# Designing a minibinder for ribosomal RNA small subunit methyltransferase E

The target is ribosomal RNA small subunit methyltransferase E, or possibly one domain of it.

Target sequence: MGMHAILRRFYLPKEKIDREAVITGDELHYLRDVLRLKIGDKIEITNGVGHLYHGFLSSIGKTRALVRIEKRIFTSPPKVKIYLCPAFLKTKAMDLIIQKATELGTWGLYVCLTDYTVPILKNKEKKIMRWKKIAISALKQSGNNYLPQIGIMSFKEAISKAKGLKLIAIGPREGKATPVISYLNSSSREIWICIGPEGGFTDEEIWWAKQNRFIPVSLSPYILRSETAAVAVLSIVHAYYNCH

Starting binder sequence: MTVKERFKRAYKRKRAAAKVFVKAFNKIEREGDPNSPEYKRSKAEAQKQYAKYLKAAARYKKWVKRLQKRNGRQ

Predicted structure:
Amino acid sequence: MGMHAILRRFYLPKEKIDREAVITGDELHYLRDVLRLKIGDKIEITNGVGHLYHGFLSSIGKTRALVRIEKRIFTSPPKVKIYLCPAFLKTKAMDLIIQKATELGTWGLYVCLTDYTVPILKNKEKKIMRWKKIAISALKQSGNNYLPQIGIMSFKEAISKAKGLKLIAIGPREGKATPVISYLNSSSREIWICIGPEGGFTDEEIWWAKQNRFIPVSLSPYILRSETAAVAVLSIVHAYYNCH
Amino acid sequence: MTVKERFKRAYKRKRAAAKVFVKAFNKIEREGDPNSPEYKRSKAEAQKQYAKYLKAAARYKKWVKRLQKRNGRQ
Repeated sequence: MGMHAILRRFYLPKEKIDREAVITGDELHYLRDVLRLKIGDKIEITNGVGHLYHGFLSSIGKTRALVRIEKRIFTSPPKVKIYLCPAFLKTKAMDLIIQKATELGTWGLYVCLTDYTVPILKNKEKKIMRWKKIAISALKQSGNNYLPQIGIMSFKEAISKAKGLKLIAIGPREGKATPVISYLNSSSREIWICIGPEGGFTDEEIWWAKQNRFIPVSLSPYILRSETAAVAVLSIVHAYYNCH
Repeated sequence: MTVKERFKRAYKRKRAAAKVFVKAFNKIEREGDPNSPEYKRSKAEAQKQYAKYLKAAARYKKWVKRLQKRNGRQ
């Protein structure tokens, strides 16, 4: 058993896997046609809710592959659950946020629609499905065993749902704010972070957030792109709680 | 005007009213003595502007519902 064994990670959203896992569909294509794994090859399976399974391929067929499970490991959820509420952005920026937030252990991602966008946006289910695929890929590549919750809601719904430490990132044009690091503390259990669109939050949005006990925070003296702000704040928070 | 055009107009009016009421409430934060005539006048003005905002917001919600009906789903 070598320390350099290549561990191939697959996603199977079953809450419980006993002795055998069945791999089908896109995961089977990846296993057979892309990675070209053979019977006896070692693989990992995550269910996205904390379980990690080690096993080996026991059969490979046209419609399914079978994995004999050898070991099951439960990874405890993080003590501090981080929720990101990014504004709805163009495809490339949104994809980047979903990918990096998953790598950084974000517990939930609630993409926020502006009042202007809510009645016009179409194909919500398709967007959520696309983002979930991106998150699953990031989950497998990063070694994270918790798939973030992904949803779409209005800004007002998001700020009313939030609990715990509530932060709204504002830039230099939106007003003065204390650096985000000043508000991080060891007593937090949930952290909710709102990130605005390229044009920033409106005065009304900031006012409503404040009425719901959100704290305006600064990430930089410079103007950041929205996707930059999202990754930056997640990196700061993740480092504070998970890298000490 | 179309439903979409009326929605856009209602949204713009709601946003304009929001700027006014937010500015009025921010002015109260700068008043020192809550019993002063200046504080009481600023509070009354902020409440007046908030009431105007609520009317604009109700009209906006009406047109949101109408635009959503026209789109049929989503």

All structures and binding outcomes here are computed predictions, and none has been measured in an experiment.

1. The first candidate changes the binder's leucine 67 to methionine and asparagine 71 to glutamate, which is predicted to weaken binding relative to the starting design. Both positions lie near the end of the binder's second helix, where Leu67 rests against the target's Pro119 and Asn71 hydrogen bonds to that proline's backbone. Met67 only grazes the target's Ile120, while Glu71 trades the hydrogen bond for a salt bridge to the target's Lys122. The new charge pair apparently cannot make up for the lost hold on Pro119, though either mutation could be responsible. The starting design stays.

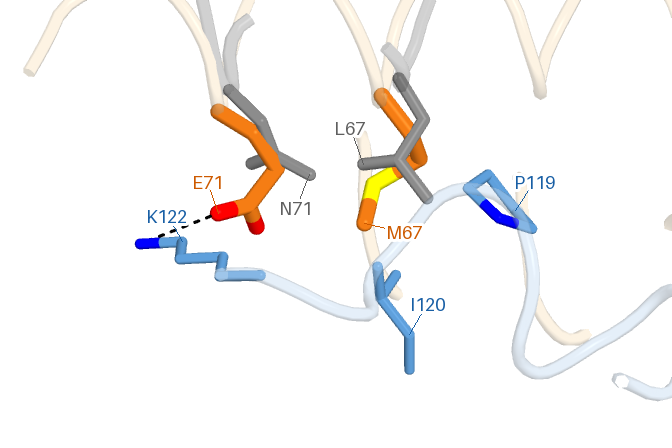
Leucine 67 to methionine and asparagine 71 to glutamate near the target's Pro119, Ile120 and Lys122, with old side chains in gray, new ones in orange and target residues in blue. Here and below, any dashes link polar atoms that lie close in one sampled model; the text counts only contacts that most of the models share.

2. Changing phenylalanine 7 to leucine, in the binder's first helix, is expected to hurt. Phe7 lies against the target's Tyr116 and Pro119, whereas Leu7 finds no lasting contact and the binder shifts. Its Phe21 and Tyr53 pick up contacts with the target's Glu204 and Trp208, but Tyr60 loses its hydrogen bond to the backbone of target Asp115, and Gln68 leaves Pro119. Being hydrophobic does not seem to be enough here, probably because a broad, flat ring fits against tyrosine and proline in a way leucine cannot. Phe7 is kept.

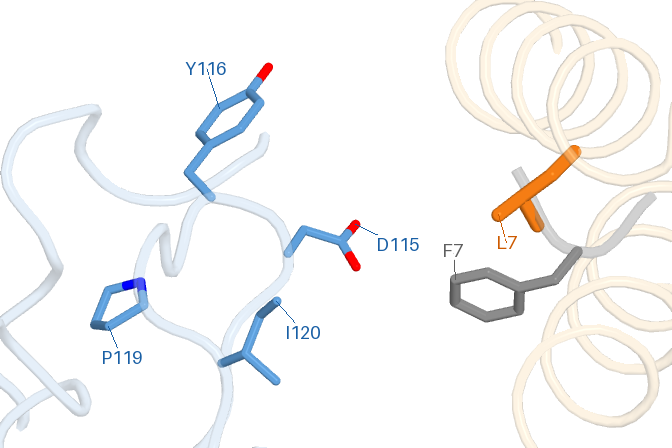
Phenylalanine 7 to leucine, with the target's Asp115, Tyr116, Pro119 and Ile120.

3. With leucine 67 to alanine, the binder is expected to be a much weaker one, and it can no longer be placed on the target with confidence. There are therefore no new contacts to inspect. Alanine suits a helix well, so the likelier problem is that its methyl group is too short to cover the target's Pro119 as leucine does. The mutation is dropped.

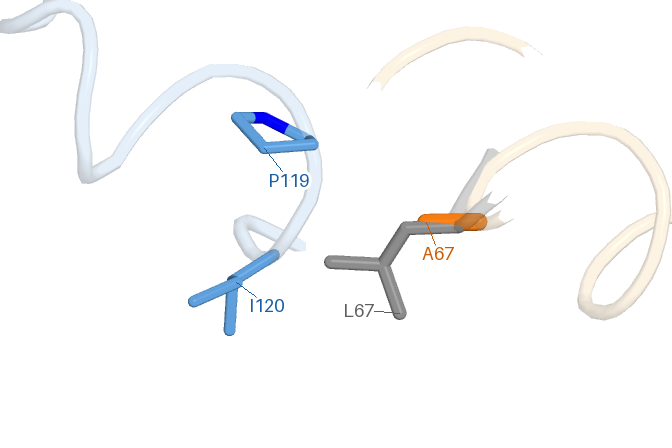
Leucine 67 to alanine, laid onto the earlier design's pose beside the target's Pro119 and Ile120.

4. Lysine 8 to glutamate, a charge reversal in the first helix, is predicted to strengthen binding. Lys8 simply leans on the target's Tyr116. Glu8 keeps that contact and adds a hydrogen bond, as a carboxylate is well suited to do with a tyrosine hydroxyl. Farther away, the binder's Tyr53 gains contact with the target's Trp208. The new bond may contribute, as may removing a positive charge from a helix crowded with lysines and arginines. This candidate becomes the best design so far, and Glu8 is carried forward.

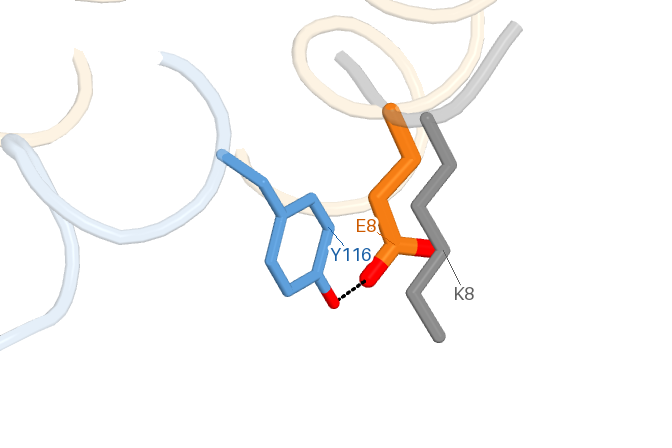
Lysine 8 to glutamate next to the target's Tyr116.

5. The next candidate combines glutamate 8 to isoleucine with alanine 18 to histidine, and is predicted to diminish binding sharply. No reliable bound arrangement emerges. Isoleucine cannot make Glu8's hydrogen bond to the target's Tyr116, and its branching close to the backbone is less comfortable in a helix. Ala18, midway along the first helix, sits against the target's Glu204, where a histidine ring may not have room. Either explanation is plausible, and neither mutation is kept.

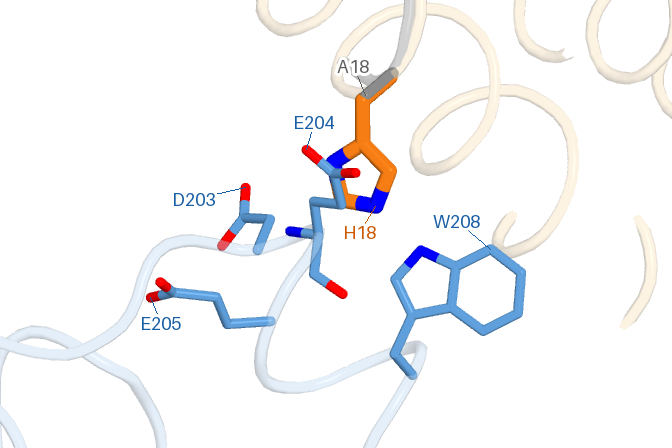
Alanine 18 to histidine, laid onto the earlier design's pose near the target's Asp203, Glu204, Glu205 and Trp208.

6. On its own, phenylalanine 7 to methionine is expected to hurt badly. The prediction fails to settle on a trustworthy position for the binder. Methionine is about as long as phenylalanine but is a flexible chain with no flat face to lay against the target's Tyr116 and Pro119. Together with the leucine result, this suggests that shape matters at position 7, and Phe7 remains.

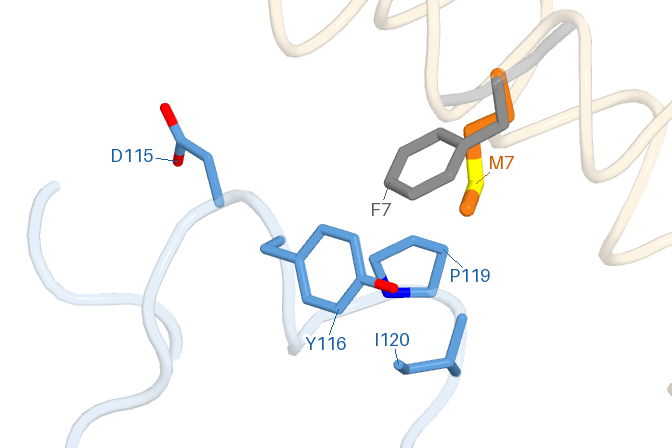
Phenylalanine 7 to methionine, laid onto the earlier design's pose with the target's Asp115, Tyr116, Pro119 and Ile120.

7. Pairing lysine 14 to glutamine with glutamine 74 to lysine is predicted to weaken binding greatly, leaving the binder's placement uncertain. In the best design so far, Lys14 reaches from the first helix to form salt bridges with the target's Asp115 and Glu204, linking separate stretches of the target chain. Neutral glutamine cannot supply that charge. Gln74, at the binder's tail, has no regular contact to lose, so position 14 is the likelier cause, although it is not tested alone. Both mutations are discarded.

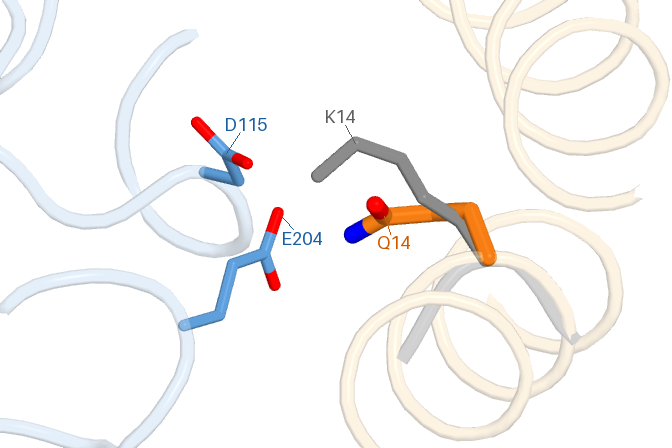
Lysine 14 to glutamine, laid onto the earlier design's pose with the target's Asp115 and Glu204.

8. Arginine 73 to glutamate is expected to make little difference to binding. Arg73, at the end of the second helix, touches the target's Lys122, putting like charges close together. Glu73 removes that repulsion but forms no stable contact of its own. The lost contact and the relief may cancel, or this end of the helix may simply contribute little. The best design so far is unchanged.

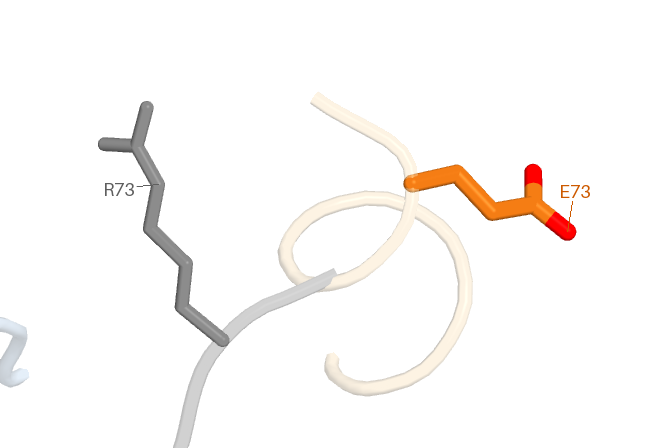
Arginine 73 to glutamate, with the old binder laid onto the new pose and no target residue close enough to draw.

9. Alanine 46 to phenylalanine and valine 64 to alanine, both in the second helix, are together predicted to boost binding. Ala46 does not engage the target, but Phe46 reaches the target's Trp207, whose large ring is a natural partner for another aromatic. Ala64 still touches the target's Pro119, as valine did. Elsewhere, the binder's Lys14 settles against target Asp115, while Val22 loses contact with target Glu204 and Tyr53 with target Trp208. The added ring is an appealing explanation, but alanine's smaller size and preference for helices could also matter. Both mutations join the best design so far.

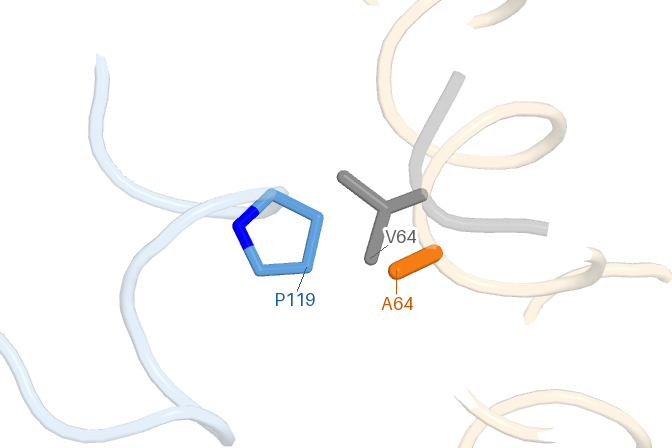
Valine 64 to alanine beside the target's Pro119.

10. A candidate carrying leucine 67 to histidine is expected to be a far weaker binder. His67 does not hold on to the target's Pro119, and the binder moves. Although its Phe21 gains contact with the target's Glu204, Phe7 comes away from Tyr116 and Pro119, and Glu8 loses its hydrogen bond to Tyr116. A polar ring seems a poor match for the proline's nonpolar surface, and the disruption spreads to the other helix. Leu67 stays.

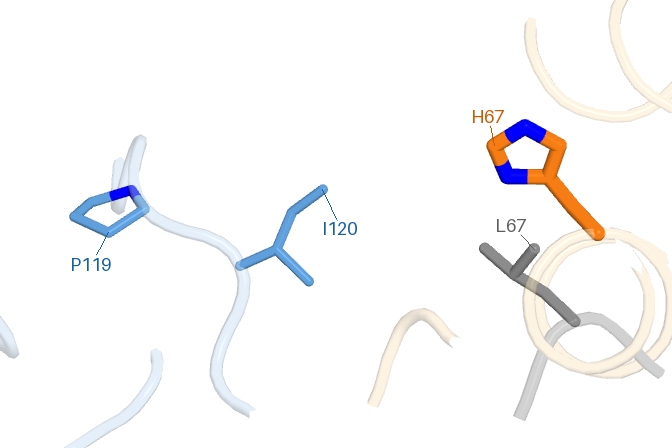
Leucine 67 to histidine near the target's Pro119 and Ile120.

11. Phenylalanine 7 to leucine is now combined with tyrosine 11 to glycine, and the pair is expected to hurt severely. Before the change, Phe7 contacts the target's Tyr116, Pro119 and Ile120, and Tyr11, a helical turn away, covers Asp115 and Tyr116. Neither replacement keeps a grip on the target. As the binder shifts, its Arg15 meets Tyr116, but Glu8 lets go of that residue and Lys14 no longer nestles against Asp115. Leu7 was already unfavorable alone, and glycine probably adds to the damage by removing another ring and loosening the helix. Neither is adopted.

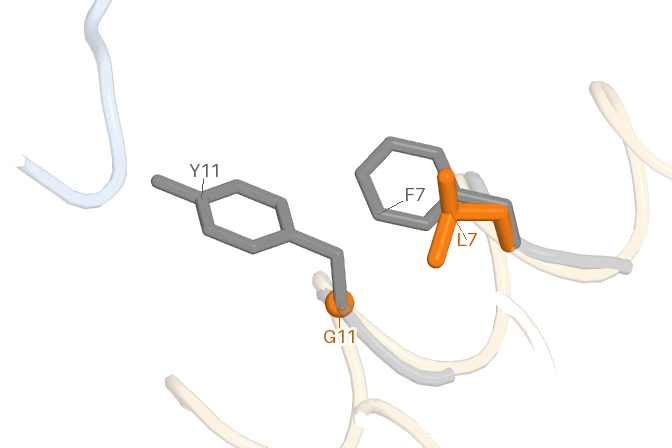
Phenylalanine 7 to leucine and tyrosine 11 to glycine, with the old binder laid onto the new pose and no target residue near enough to show.

12. Glutamate 8 to leucine plus tyrosine 60 to phenylalanine is predicted to leave binding about the same. Leu8 still lies against the target's Tyr116, and Phe60, in the second helix, against its Asp115, but both positions lose their hydrogen bonds. The binder's Leu67 also slips off target Pro119. The contacts do not explain why these losses cost so little. The result does suggest that neither hydrogen bond is essential when the side chains still fit snugly. The best design so far keeps Glu8 and Tyr60.

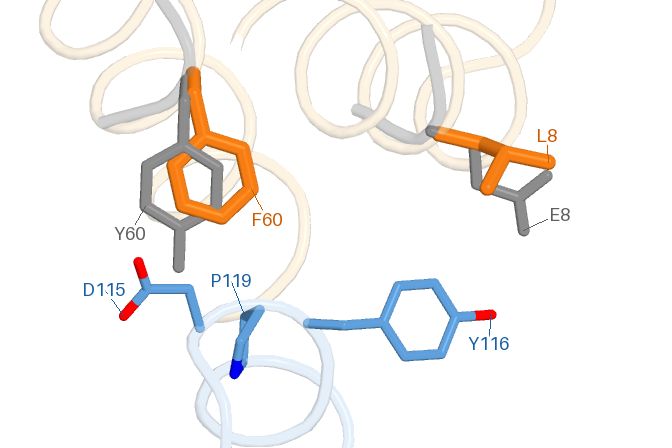
Glutamate 8 to leucine and tyrosine 60 to phenylalanine, with the target's Asp115, Tyr116 and Pro119.

13. Changing phenylalanine 7 to histidine and glutamate 8 to glutamine is predicted to diminish binding by a wide margin. Both positions lose touch with the target, including its Tyr116. The binder's Tyr11 leaves Tyr116 too, Lys14 no longer presses on target Asp115, and Tyr53 loses its hydrogen bond to target Glu204. New contacts do not compensate: Tyr11 hydrogen bonds to Asp115, Arg15 forms a salt bridge with Glu204, and Phe21 touches Glu204. Histidine may be too small and polar to stand in for Phe7, though Gln8 could share the blame. The candidate is set aside.

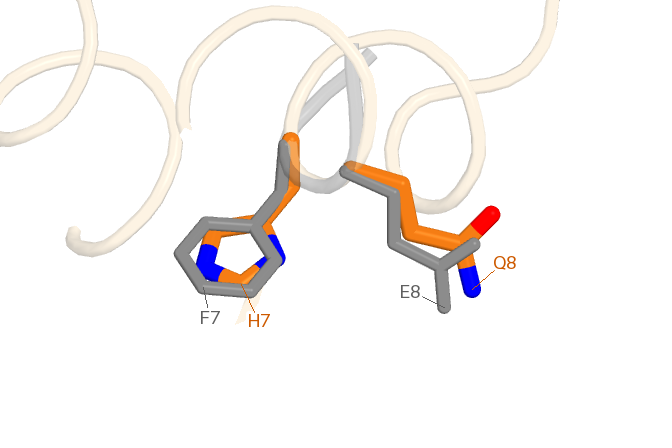
Phenylalanine 7 to histidine and glutamate 8 to glutamine, with the old binder laid onto the new pose and no target residue within drawing range.

14. Glutamate 8 to aspartate and tyrosine 11 to phenylalanine are together expected to give a weaker binder. Phe11 preserves the contacts with the target's Asp115 and Tyr116, but Asp8, a carbon shorter than glutamate, no longer reaches Tyr116. The binder's Phe7 loses Tyr116 and Pro119, and Lys14 sits less closely on Asp115. In exchange, its Arg15 hydrogen bonds to Tyr116 and Phe21 meets target Glu204. Negative charge at position 8 may not be enough without the reach, although the missing hydroxyl at position 11 could also count. Glu8 and Tyr11 remain.

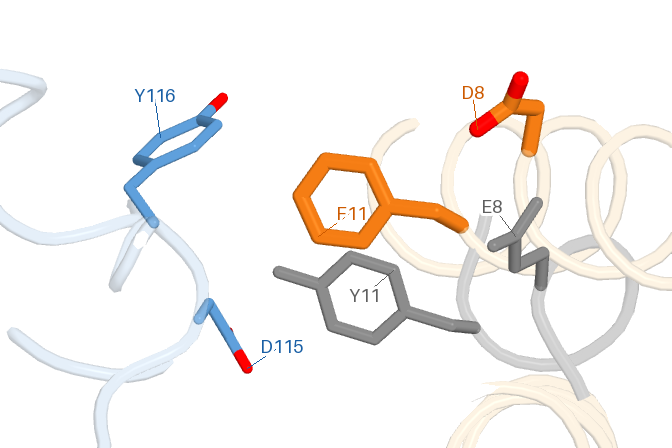
Glutamate 8 to aspartate and tyrosine 11 to phenylalanine, with the target's Asp115 and Tyr116.

15. Returning alanine 64 to valine while changing leucine 67 to methionine is predicted to weaken binding. Val64 touches the target's Pro119 as alanine does, but Met67 fails to stay on the target. The binder's Asn71 loses both its hydrogen bond to the Pro119 backbone and its contact with target Lys122, and Lys14 eases away from target Asp115. Methionine also gave up Pro119 in the first candidate, which points to position 67 without clearing valine. Ala64 and Leu67 are retained.

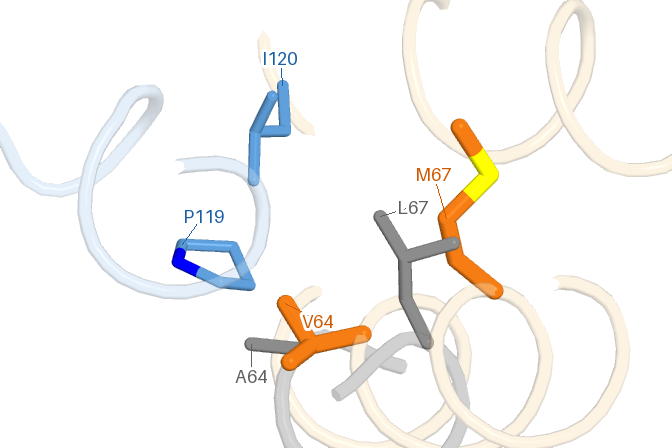
Alanine 64 to valine and leucine 67 to methionine near the target's Pro119 and Ile120.

16. Tyrosine 50 to phenylalanine and tyrosine 60 to tryptophan, both in the second helix, are expected to help. Tyr50 contacts the target's Trp207, while Phe50 contacts Trp208 as well, and the binder's neighboring Tyr53 gains a hydrogen bond to Trp208. Trp60 keeps tyrosine's contact with the target's Asp115 and the hydrogen bond to its backbone, which the indole NH can donate. Dropping a hydroxyl may let position 50 sit better against the tryptophans, and the larger ring at 60 may cover more surface, but their effects cannot be separated. Both are carried into the new best design so far.

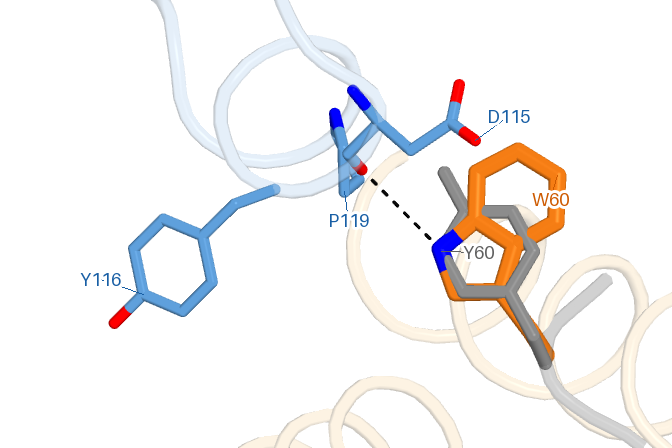
Tyrosine 60 to tryptophan, with the target's Asp115, Tyr116 and Pro119.

17. Lysine 12 to arginine is predicted to have essentially no effect on binding. Neither side chain makes a persistent contact with the target from this spot in the first helix, and the charge is unchanged, so there is presumably little to gain or lose. Lys12 is kept.

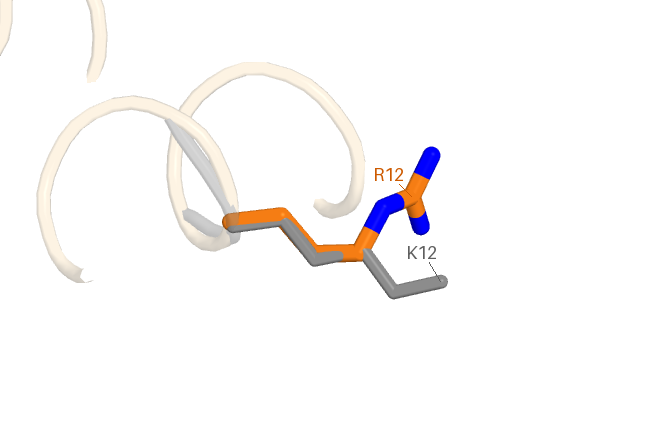
Lysine 12 to arginine, with no target residue close enough to appear.

The best design overall is candidate 16, which has a confidently modelled interface and is expected to be a much stronger binder than the starting design. It carries lysine 8 to glutamate, alanine 46 to phenylalanine, tyrosine 50 to phenylalanine, tyrosine 60 to tryptophan and valine 64 to alanine.

Final binder sequence: MTVKERFERAYKRKRAAAKVFVKAFNKIEREGDPNSPEYKRSKAEFQKQFAKYLKAAARWKKWAKRLQKRNGRQ

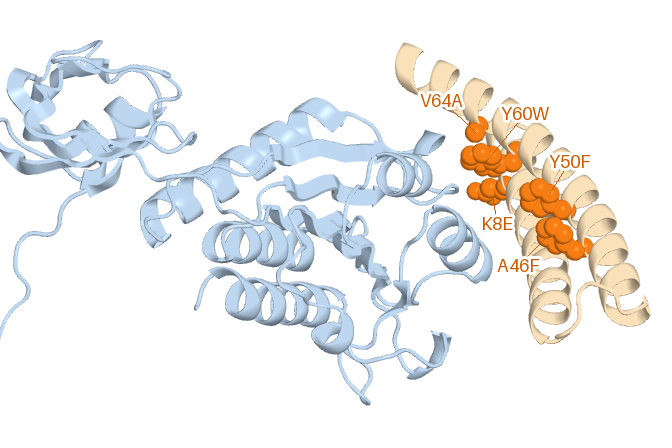
The whole final complex, with the target in pale blue, the binder in pale orange and the side chains that differ from the start as orange spheres.

Around the target's Tyr116 and Pro119, the predictions favor closely fitting nonpolar side chains, above all the binder's Phe7 and Leu67. Every candidate that replaces either fares worse, so avoid leucine, methionine or histidine at 7, and alanine, methionine or histidine at 67. Alanine suffices at 64, with Gln68 and Asn71 completing the hold on Pro119. Position 8 seems to need a side chain that reaches Tyr116: glutamate is favored, and leucine is tolerated in one pairing. Aromatic rings at 11 and 60 cover the target's Asp115.

Toward the target's Asp115 and Glu204, the predictions favor keeping a positive lysine at binder position 14 and a small residue at 18, though both lessons come from paired mutations. At the target's Trp207 and Trp208, they favor an aromatic cluster, with the binder's Phe46 and Phe50 joining Phe21, Val22 and Phe25, and Tyr53 hydrogen bonding to Glu204 and Trp208. The changes tried at 12 and 73 offer no predicted gain, and new salt bridges do not rescue candidates that lose their fit around Tyr116 and Pro119.